# Tuning an antibody against an ArsR/SmtB transcription factor

Short helices and connecting loops form the surface this antibody covers, a patchwork of hydrophobic side chains, acidic groups and exposed backbone. It belongs to an ArsR/SmtB family transcription factor from the Bacillus cereus group.

The target: MKGKEKKMNTKGSNIKVAIEDLEMIRTLSHPVRMQIAVELTLHTEYHVADLMGILDLPQADVSTALKYLRGKNIVAFRQEGQRRYYRLNNEKIRKIVEILI

The starting antibody Fv: VH: EVKLEESGGGLVQPGGSMKLSCVASRFDLKYYTINWVRQSPEKGLEWVAQIRKISLNYATHYAESVKGRFTISRDDSKSSVYLQMNNLRAEDTGIYYCTGGAFDNWGQGTLVTVSA VL: DIVMTQAAPSVPVTPGESVSISCRSSKSLEEYFYGDALYWFLQRPGQSPQLLIYRATNRLSGVPDRFSGSGSGTAFTLRISRVEAEDVGVYYCMQNKEVPLTFGAGTKLELK

Folding the sequences together gives this model.
């Protein structure tokens, strides 16, 4: 079975990836941050204690990763009582994760 | 904030049975692997049993020294993990702790003494 | 079963000294997720074990920065700089790479 070959760009291109998209990839190159993104792709939301159990990690690690992801607008949270429930806040990240799993 | 509390220890004769409880508060237990670890002067810290979280199908594992005699179980609706100990032996004497999969939270321990 | 060996059963120390406690595993503890599966605990008299270092090198929040973990694979070290009186107790390493989970025999830190 033969494939149909697409035309190749033989001149190079001036296409640039947006800075924020490059930062998203850099952000996901950390095992804890990647795993949180995976879990939030598979389930609408979790609070910190759920993720602590899911990852088998202490609160400080999970909280630090969530703070980092929130600072990059990759996750957001809603407040319910004294609990924050985090969700994925980035459709590109969701699609990337879906490809990887 | 996350807290584990053991209970159910005491004095028991060899061959007897005892059930320990580990009650969790302030988190949804189904996402947590829970371990029982015991301690004696002779053996130091010794892992006893584990019941894994829901994503790992609540799988159970046992130290060889207790396999067939001990049964770990959980009731997530009661936020509890249990250790049923049957056919107890003197070497089972010790302080029994429950702890999570990250090992950053331990209960206070419950003493089990197996003596004639 | 992975055997965890702490060669020194006790280490005498003068307050203010630095000390290292060694732990070796009979099998590599390397994992692809977040560091080697090696944990360090302190148990003070009459208390439950207290986690100090997880995943070989990560200091638990609230543990003083004079504690540090290092090593990988089969050889690990807990370093305590400027030892204080509150640091006395028994130090255990533990592996969480495979069941059965196993602990070292412990190293008792004693003030001279």
């Amino acid at each position: 079975m033969k494939g149909k070959e697409k035309k190749m760009n033989t001149k190079g291109s001036n296409i640039k990836v947006a800075i924020e998209d490059l930062e998203m990839i850099r952000t996901l190159s950390h095992p804890v941050r990647m795993q949180i993104a995976v879990e939030l792709t598979l389930h609408t939301e979790y609070h910190v204690a759920d993720l602590m159990g899911i990852l088998d990690l202490p609160q400080a690690d999970v909280s630090t990763a969530l703070k980092y992801l929130r600072g990059k607008n990759i996750v957001a949270f809603r407040q319910e009582g004294q609990r924050r429930y985090y969700r994925l806040n980035n459709e590109k990240i969701r699609k990337i994760v879906e490809i990887l799993i | 904030e996350v807290k584990l509390e053991e209970s159910g220890g005491g004095l028991v004769q060899p061959g007897g049975s005892m059930k320990l409880s580990c009650v969790a508060s302030r988190f949804d237990l189904k996402y947590y692997t829970i371990n029982w670890v015991r301690q004696s002067p002779e053996k130091g810290l010794e892992w006893v049993a584990q019941i894994r979280k829901i994503s790992l199908n609540y799988a159970t594992h046992y130290a060889e020294s207790v396999k067939g005699r001990f049964t770990i179980s959980r009731d997530d609706s009661k936020s509890s993990v249990y250790l049923q100990m049957n056919n107890l032996r003197a070497e089972d004497t010790g302080i029994y702790y429950c702890t999570g999969g990250a090992f950053d939270n331990w209960g206070q321990g419950t003493l089990v003494t197996v003596s004639a | 079963d992975i055997v965890m060996t702490q060669a020194a059963p006790s280490v005498p120390v003068t307050p203010g000294e630095s000390v290292s406690i060694s732990c070796r595993s009979s099998k590599s503890l390397e994992e692809y997720f977040y560091g080697d599966a090696l944990y360090w605990f302190l148990q003070r008299p009459g208390q439950s074990p207290q986690l100090l270092i997880y995943r070989a090198t990560n200091r638990l929040s609230g543990v003083p920065d004079r504690f540090s973990g290092s090593g990988s694979g089969t050889a690990f070290t807990l370093r305590i700089s400027r030892v204080e009186a509150e640091d006395v107790g028994v130090y255990y390493c533990m592996q969480n790479k495979e069941v059965p989970l196993t602990f070292g025999a412990g190293t008792k830190l004693e003030l001279k």

All structures and binding outcomes here are predictions from modelled interfaces, not measurements. H: and L: mark the antibody's heavy and light chains, each numbered sequentially, and unprefixed residues are the target's. Each mutant is built on, and compared with, the baseline: the best design up to that point.

## H:p.Phe27Met, L:p.Phe33Val and L:p.Tyr54Ile

What do these mutations do to binding? They are predicted to weaken it sharply. Framework residue L:Tyr54 rests on Pro58 and hydrogen-bonds to Asp61; isoleucine, lacking a hydroxyl, keeps only Pro58. In CDR-L1, L:Val33 holds Pro31 but gives up Val32 and Leu57, while in CDR-H1, H:Met27 loses a faint touch on Ala49. Any of these losses could contribute.

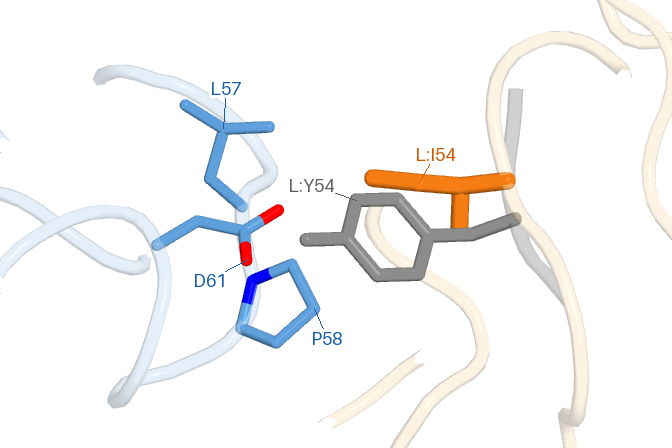
L:p.Tyr54Ile beside Leu57, Pro58 and Asp61, with the old side chain gray, the new one orange and target residues blue. In every panel, a dashed line is a polar contact in that particular model; the text goes by what most predictions agree on, which may be fewer bonds.

## H:p.Lys53Arg and L:p.Phe33Pro

Does this pair disrupt association? No, the model predicts stronger association, and the mutant becomes the baseline. In CDR-H2, H:Arg53 keeps lysine's salt bridge to Asp56 and its hold on Ile54, though not the hydrogen bond to Gly53's backbone. L:Pro33 sheds most of phenylalanine's contacts. H:Tyr31 gains a backbone hydrogen bond with Ile54 and L:Tyr34 reaches Pro31, but both also happen in the previous mutant, so the contacts leave the improvement unexplained.

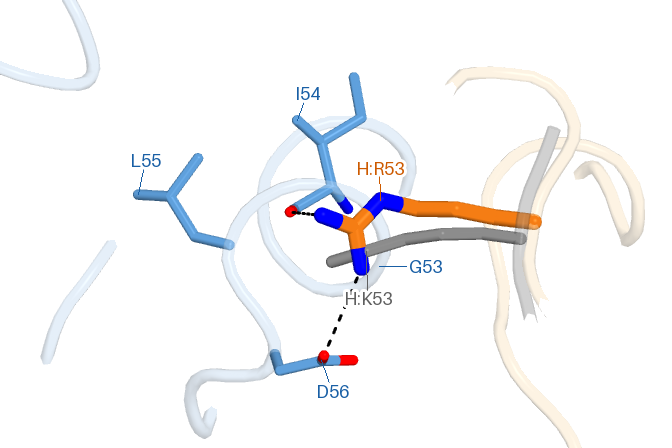
H:p.Lys53Arg near Gly53, Ile54 and Asp56.

## H:p.Phe27Trp and H:p.Tyr32Asn

How should complex formation respond? It is predicted to be strongly disfavoured, with no reliable placement of the antibody. In CDR-H1, H:Tyr32 lies against Ala49, Met52 and Gly53 and hydrogen-bonds to Ala49's backbone. Asparagine is probably too short to do both jobs, though the bulkier H:Trp27 may also interfere.

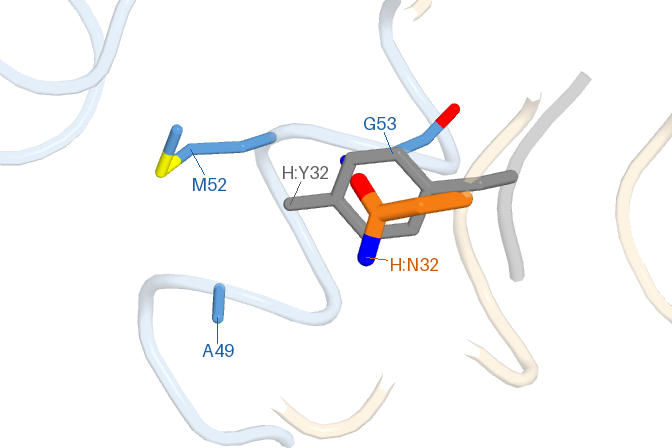
H:p.Tyr32Asn by Ala49, Met52 and Gly53.

## H:p.Tyr31Lys and H:p.Gly101His

Any binding penalty from these two? Yes, a heavy predicted one, and the binding mode becomes uncertain. H:Tyr31 covers Tyr46, Asp50 and Ile54 with a flat ring that lysine cannot mimic. H:Gly101, in CDR-H3, grazes Asp56 and may have little room for histidine.

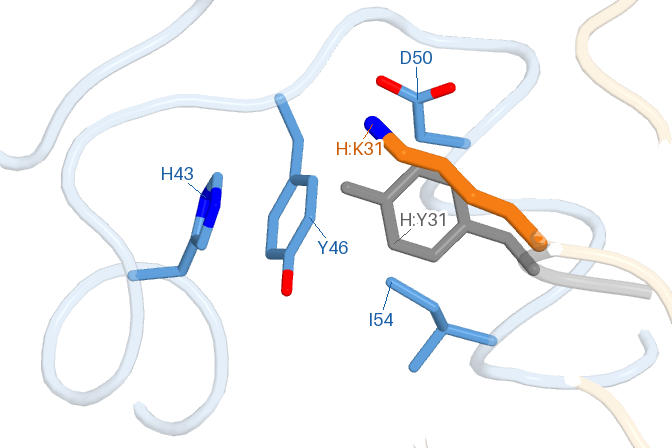
H:p.Tyr31Lys laid onto the earlier design's pose, near Tyr46, Asp50 and Ile54.

## H:p.Asp104Val and L:p.Tyr34His

Is this an upgrade over the baseline? No, it is a steep predicted downgrade, without a dependable model of the complex. L:Tyr34 nestles among Pro31, Val32 and Leu57, a hydrophobic patch that should suit a smaller, more polar histidine less well. Valine also removes the charge of H:Asp104, which sits against Pro58 from CDR-H3.

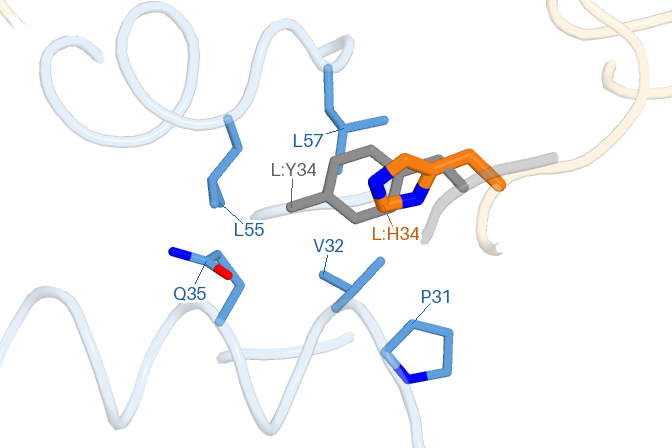
L:p.Tyr34His among Pro31, Val32 and Leu57.

## H:p.Tyr32Leu, H:p.Ala102Asn and L:p.Tyr54Ile

What happens to binding with this trio? Predicted binding falls steeply, and no trustworthy arrangement emerges. Neither leucine nor isoleucine can make the tyrosine side-chain hydrogen bonds to Ala49 and Asp61. Asparagine also adds polar bulk where little H:Ala102 fits against Asp56 and Leu57.

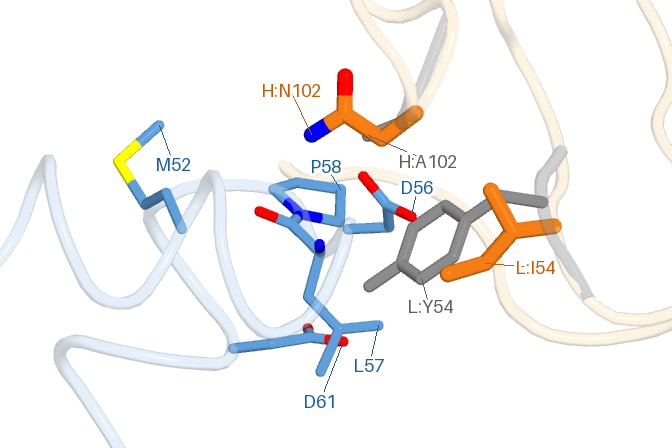
H:p.Ala102Asn and L:p.Tyr54Ile laid onto the earlier design's pose, by Asp56, Leu57, Pro58 and Asp61.

## H:p.Tyr31Gln, H:p.Gly101Tyr and L:p.Ser61Lys

Do these mutations disrupt association? Yes, severely in the prediction, which cannot seat the antibody with confidence. As in the earlier mutant at H:Tyr31 and H:Gly101, a ring leaves Tyr46 and Ile54 while another arrives near Asp56, so the two effects remain entangled. L:Ser61, in CDR-L2, only skims Ala60 beforehand.

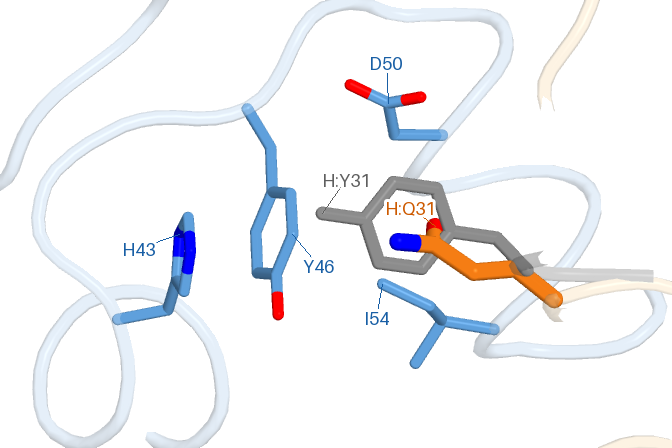
H:p.Tyr31Gln near Tyr46, Asp50 and Ile54.

## H:p.Thr33Arg, H:p.Leu56Asn and H:p.Tyr58Phe

What is the outlook for complex formation? It is predicted to be favoured, and all three mutations enter the baseline. H:Thr33 in CDR-H1 hardly reaches Asp56, whereas long, positive arginine forms a salt bridge with it. That is the likeliest source of the gain, although it is not isolated. The two CDR-H2 positions make no lasting target contact before or after. Nearby, H:Arg53 shifts its hydrogen bond from Ile54's backbone to Gly53's, and H:Val2 meets Met52.

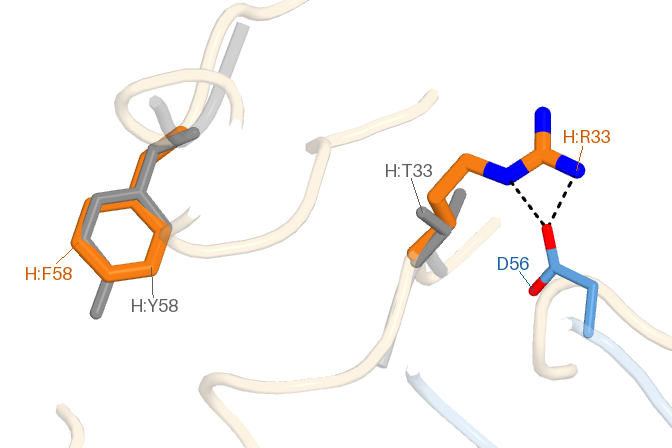
H:p.Thr33Arg and H:p.Tyr58Phe, shown with Asp56.

## H:p.Asp28Asn and H:p.Asp104Ser

Is there a binding penalty here? Yes, the predicted cost is large. H:Asp28 in CDR-H1 sits near the like-charged Asp50, so neutral asparagine looks helpful, and H:Ser104 still meets Pro58. Yet H:Arg53 loses its bonds to Asp56 and Gly53, and H:Tyr32 no longer presses against Ala49. These indirect losses may outweigh any relief from repulsion.

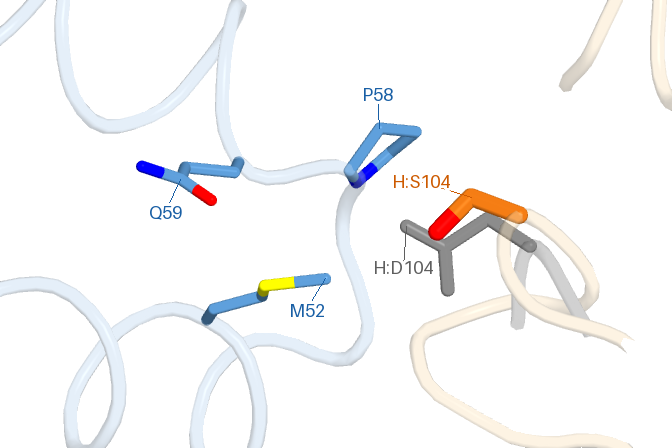
H:p.Asp104Ser near Met52, Pro58 and Gln59.

## H:p.Arg33Lys and H:p.Gly101Arg

Does this pair improve on the baseline? No, predicted binding is far poorer and the geometry unresolved. Lysine keeps the charge of H:Arg33 but has less reach toward Asp56, and H:Arg101 may crowd that same spot. Extra positive charge near an acid is apparently not enough.

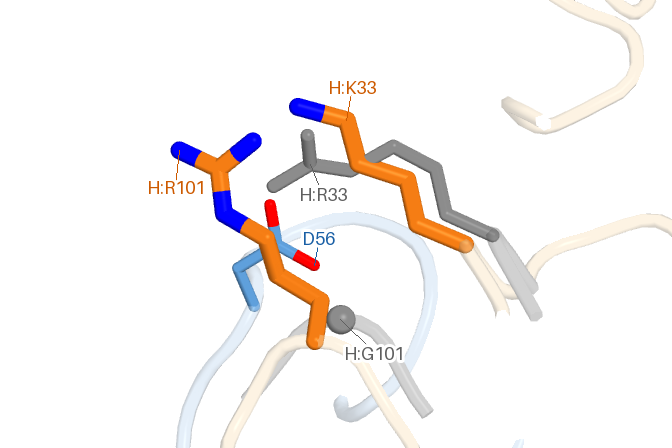
H:p.Gly101Arg and H:p.Arg33Lys around Asp56.

## H:p.Arg53Asp and L:p.Tyr54Arg

What do these swaps do to binding? They greatly weaken it in the model, which finds no convincing fit. H:Asp53 puts a negative charge where arginine pairs with Asp56, probably turning attraction into repulsion. L:Arg54 could in principle pair with Asp61, but gives up the ring that covers Pro58.

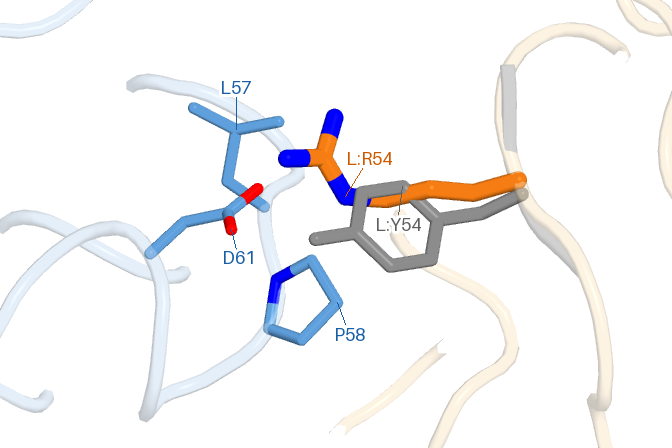
L:p.Tyr54Arg laid onto the earlier design's pose, beside Leu57, Pro58 and Asp61.

## H:p.Tyr32Phe and L:p.Pro33Arg

Is association disrupted by this pair? Yes, it is predicted to weaken. H:Phe32 preserves the contacts with Ala49, Met52 and Gly53 but cannot hydrogen-bond to Ala49's backbone, hinting that the donor matters. The light chain loses ground too: L:Pro33 rests on Gln35 in this baseline, L:Arg33 merely brushes it and Pro31, and L:Tyr34 slips off Gln35.

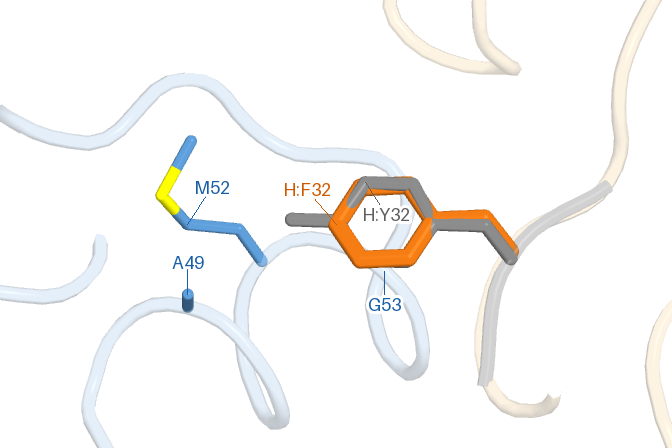
H:p.Tyr32Phe against Ala49, Met52 and Gly53.

## H:p.Tyr31Phe and H:p.Tyr32Val

How does complex formation fare? It is predicted to be much less favourable. H:Phe31 reproduces tyrosine's contacts, including the backbone hydrogen bond with Ile54. H:Val32 retains only Gly53, losing Met52 and all contact with Ala49. That makes valine the stronger suspect, and new contacts from H:Phe27 to Ala49 and H:Asp28 to Asp50 do not compensate.

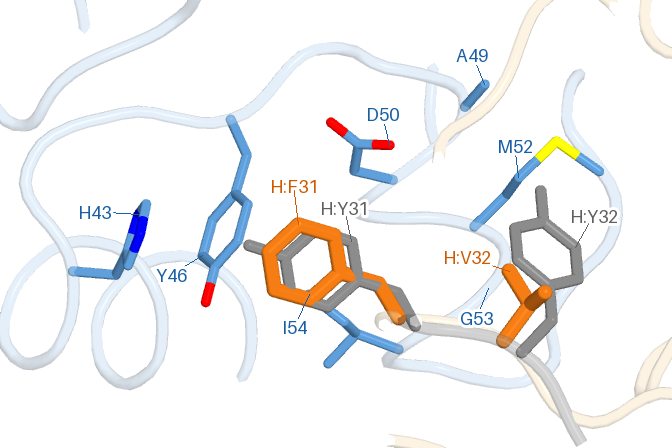
H:p.Tyr31Phe and H:p.Tyr32Val along Tyr46, Ala49, Asp50, Met52, Gly53 and Ile54.

## H:p.Gly101Ser and H:p.Asp104Gly

Do these mutations carry a binding penalty? Yes, a large one is predicted. H:Ser101 adds hydrogen bonds to Asp56 and Gly53's backbone, but H:Gly104 abandons Pro58 and L:Tyr34 loses Leu57. Weaker coverage of that target loop, or altered CDR-H3 flexibility, may cost more than the new bonds repay.

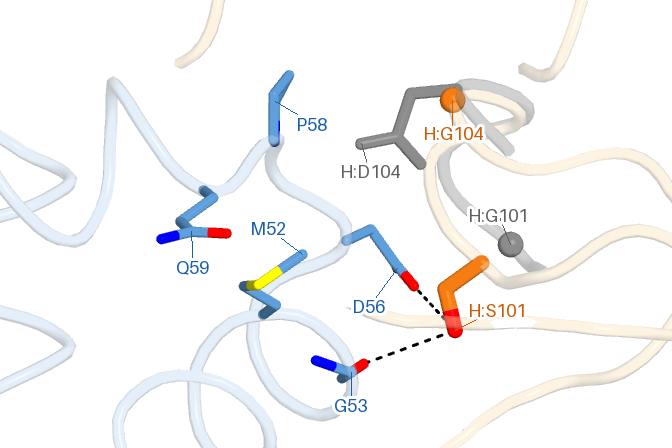
H:p.Gly101Ser and H:p.Asp104Gly near Gly53, Asp56 and Pro58.

## H:p.Tyr31Asp and H:p.Tyr32Asp

Is the double aspartate an upgrade? No, it is a major predicted downgrade, leaving the antibody's position in doubt. The rings covering Tyr46, Met52 and Ile54 give way to short acids, which are likely unwelcome on a surface already carrying Asp50 and Asp56.

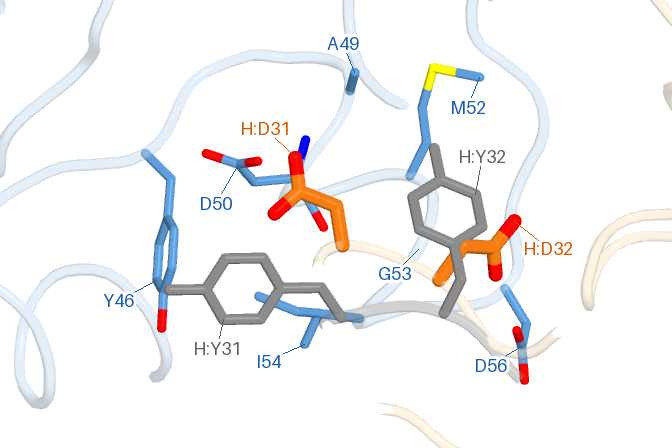
H:p.Tyr31Asp and H:p.Tyr32Asp laid onto the earlier design's pose, near Tyr46, Asp50, Met52, Ile54 and Asp56.

## H:p.Arg53Lys and H:p.Asp104Ser

What effect does this pair have on binding? The prediction is a sharp weakening, with no credible docked structure. Lysine bridges to Asp56 in the starting design, so it can work at this position. Suspicion falls partly on losing H:Asp104 beside Pro58, since serine there also appears in an earlier, much weaker prediction.

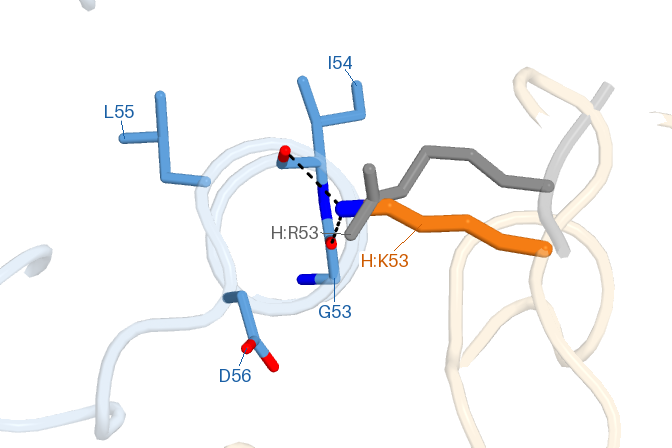
H:p.Arg53Lys by Gly53, Ile54 and Asp56.

## H:p.Phe27Ile and H:p.Tyr32Trp

Do these mutations disrupt association? No, they are predicted to promote it, and both join the baseline. H:Trp32 keeps the hydrogen bond to Ala49's backbone, presumably through its indole NH, and covers Met52 and Gly53, though it no longer leans on Ala49. H:Ile27 skims Ala49 and Arg83 just as phenylalanine does. The broader ring may fit better, but no new contact explains the gain.

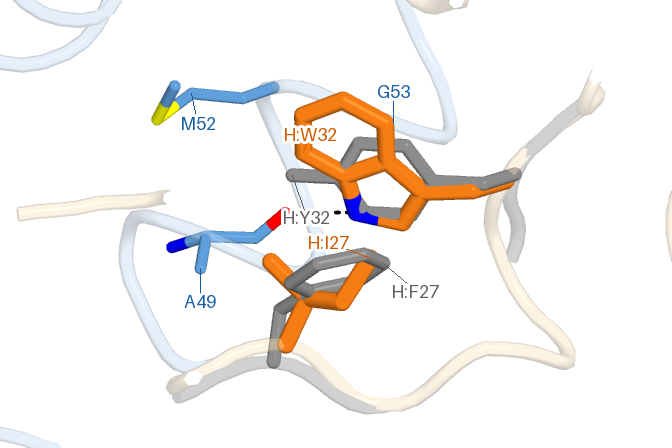
H:p.Tyr32Trp and H:p.Phe27Ile with Ala49, Met52 and Gly53.

## H:p.Asp28Phe and H:p.Asp104Trp

What should these aromatics do to complex formation? It is predicted to be strongly disfavoured. H:Phe28 removes the repulsion with Asp50, and H:Trp104 extends beyond Pro58 to Met52 and Leu57. However, H:Arg26 loses a backbone hydrogen bond to Arg83 and L:Pro33 leaves Gln35, suggesting that the added bulk unsettles the wider interface.

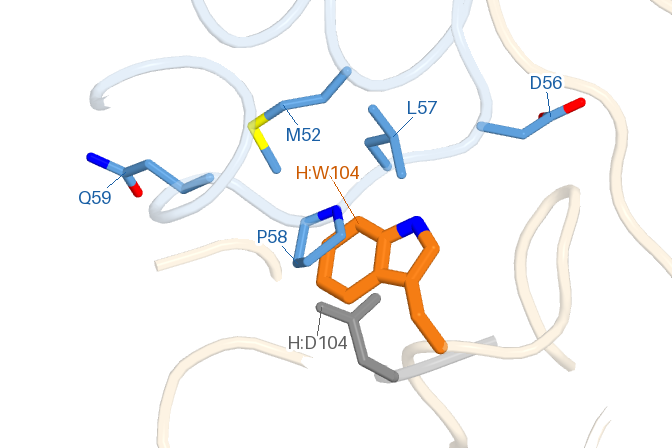
H:p.Asp104Trp beside Met52, Leu57 and Pro58.

## What this target wants

The best design carries H:p.Phe27Ile, H:p.Tyr32Trp, H:p.Thr33Arg, H:p.Lys53Arg, H:p.Leu56Asn, H:p.Tyr58Phe and L:p.Phe33Pro. Its interface is confidently modelled, and its predicted binding is far better than at the start.

Its sequence: VH: EVKLEESGGGLVQPGGSMKLSCVASRIDLKYWRINWVRQSPEKGLEWVAQIRRISNNFATHYAESVKGRFTISRDDSKSSVYLQMNNLRAEDTGIYYCTGGAFDNWGQGTLVTVSA VL: DIVMTQAAPSVPVTPGESVSISCRSSKSLEEYPYGDALYWFLQRPGQSPQLLIYRATNRLSGVPDRFSGSGSGTAFTLRISRVEAEDVGVYYCMQNKEVPLTFGAGTKLELK

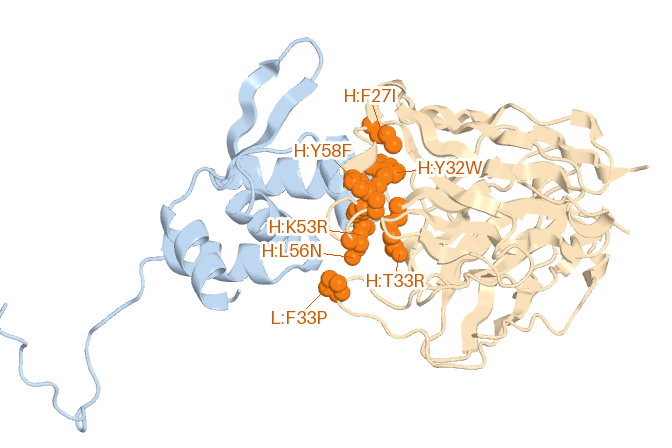
The final complex, with the target pale blue, the binder pale orange and side chains that differ from the start as orange spheres.

The predictions favour positive charge around Asp56, supplied by H:Arg33 and H:Arg53. They favour an aromatic ring at H:31 over Tyr46 and Ile54, and at H:32 a ring that covers Met52 and Gly53 while donating a hydrogen bond to Ala49's backbone. On the light chain, they favour keeping L:Tyr34 on the Pro31, Val32 and Leu57 patch and L:Tyr54 across Pro58 and Asp61. L:33 can manage without a large hydrophobic side chain.

In CDR-H3, the models prefer H:Gly101, H:Ala102 and H:Asp104 as they are. Every mutant replacing H:Asp104 fares far worse, although its Pro58 contact alone does not explain why. Since mutations always come in groups here, these preferences are inferences. With that caution, the predictions argue against new acids facing Asp50 or Asp56, bulk in CDR-H3, and the loss of the aromatic rings at H:31, H:32, L:34 and L:54.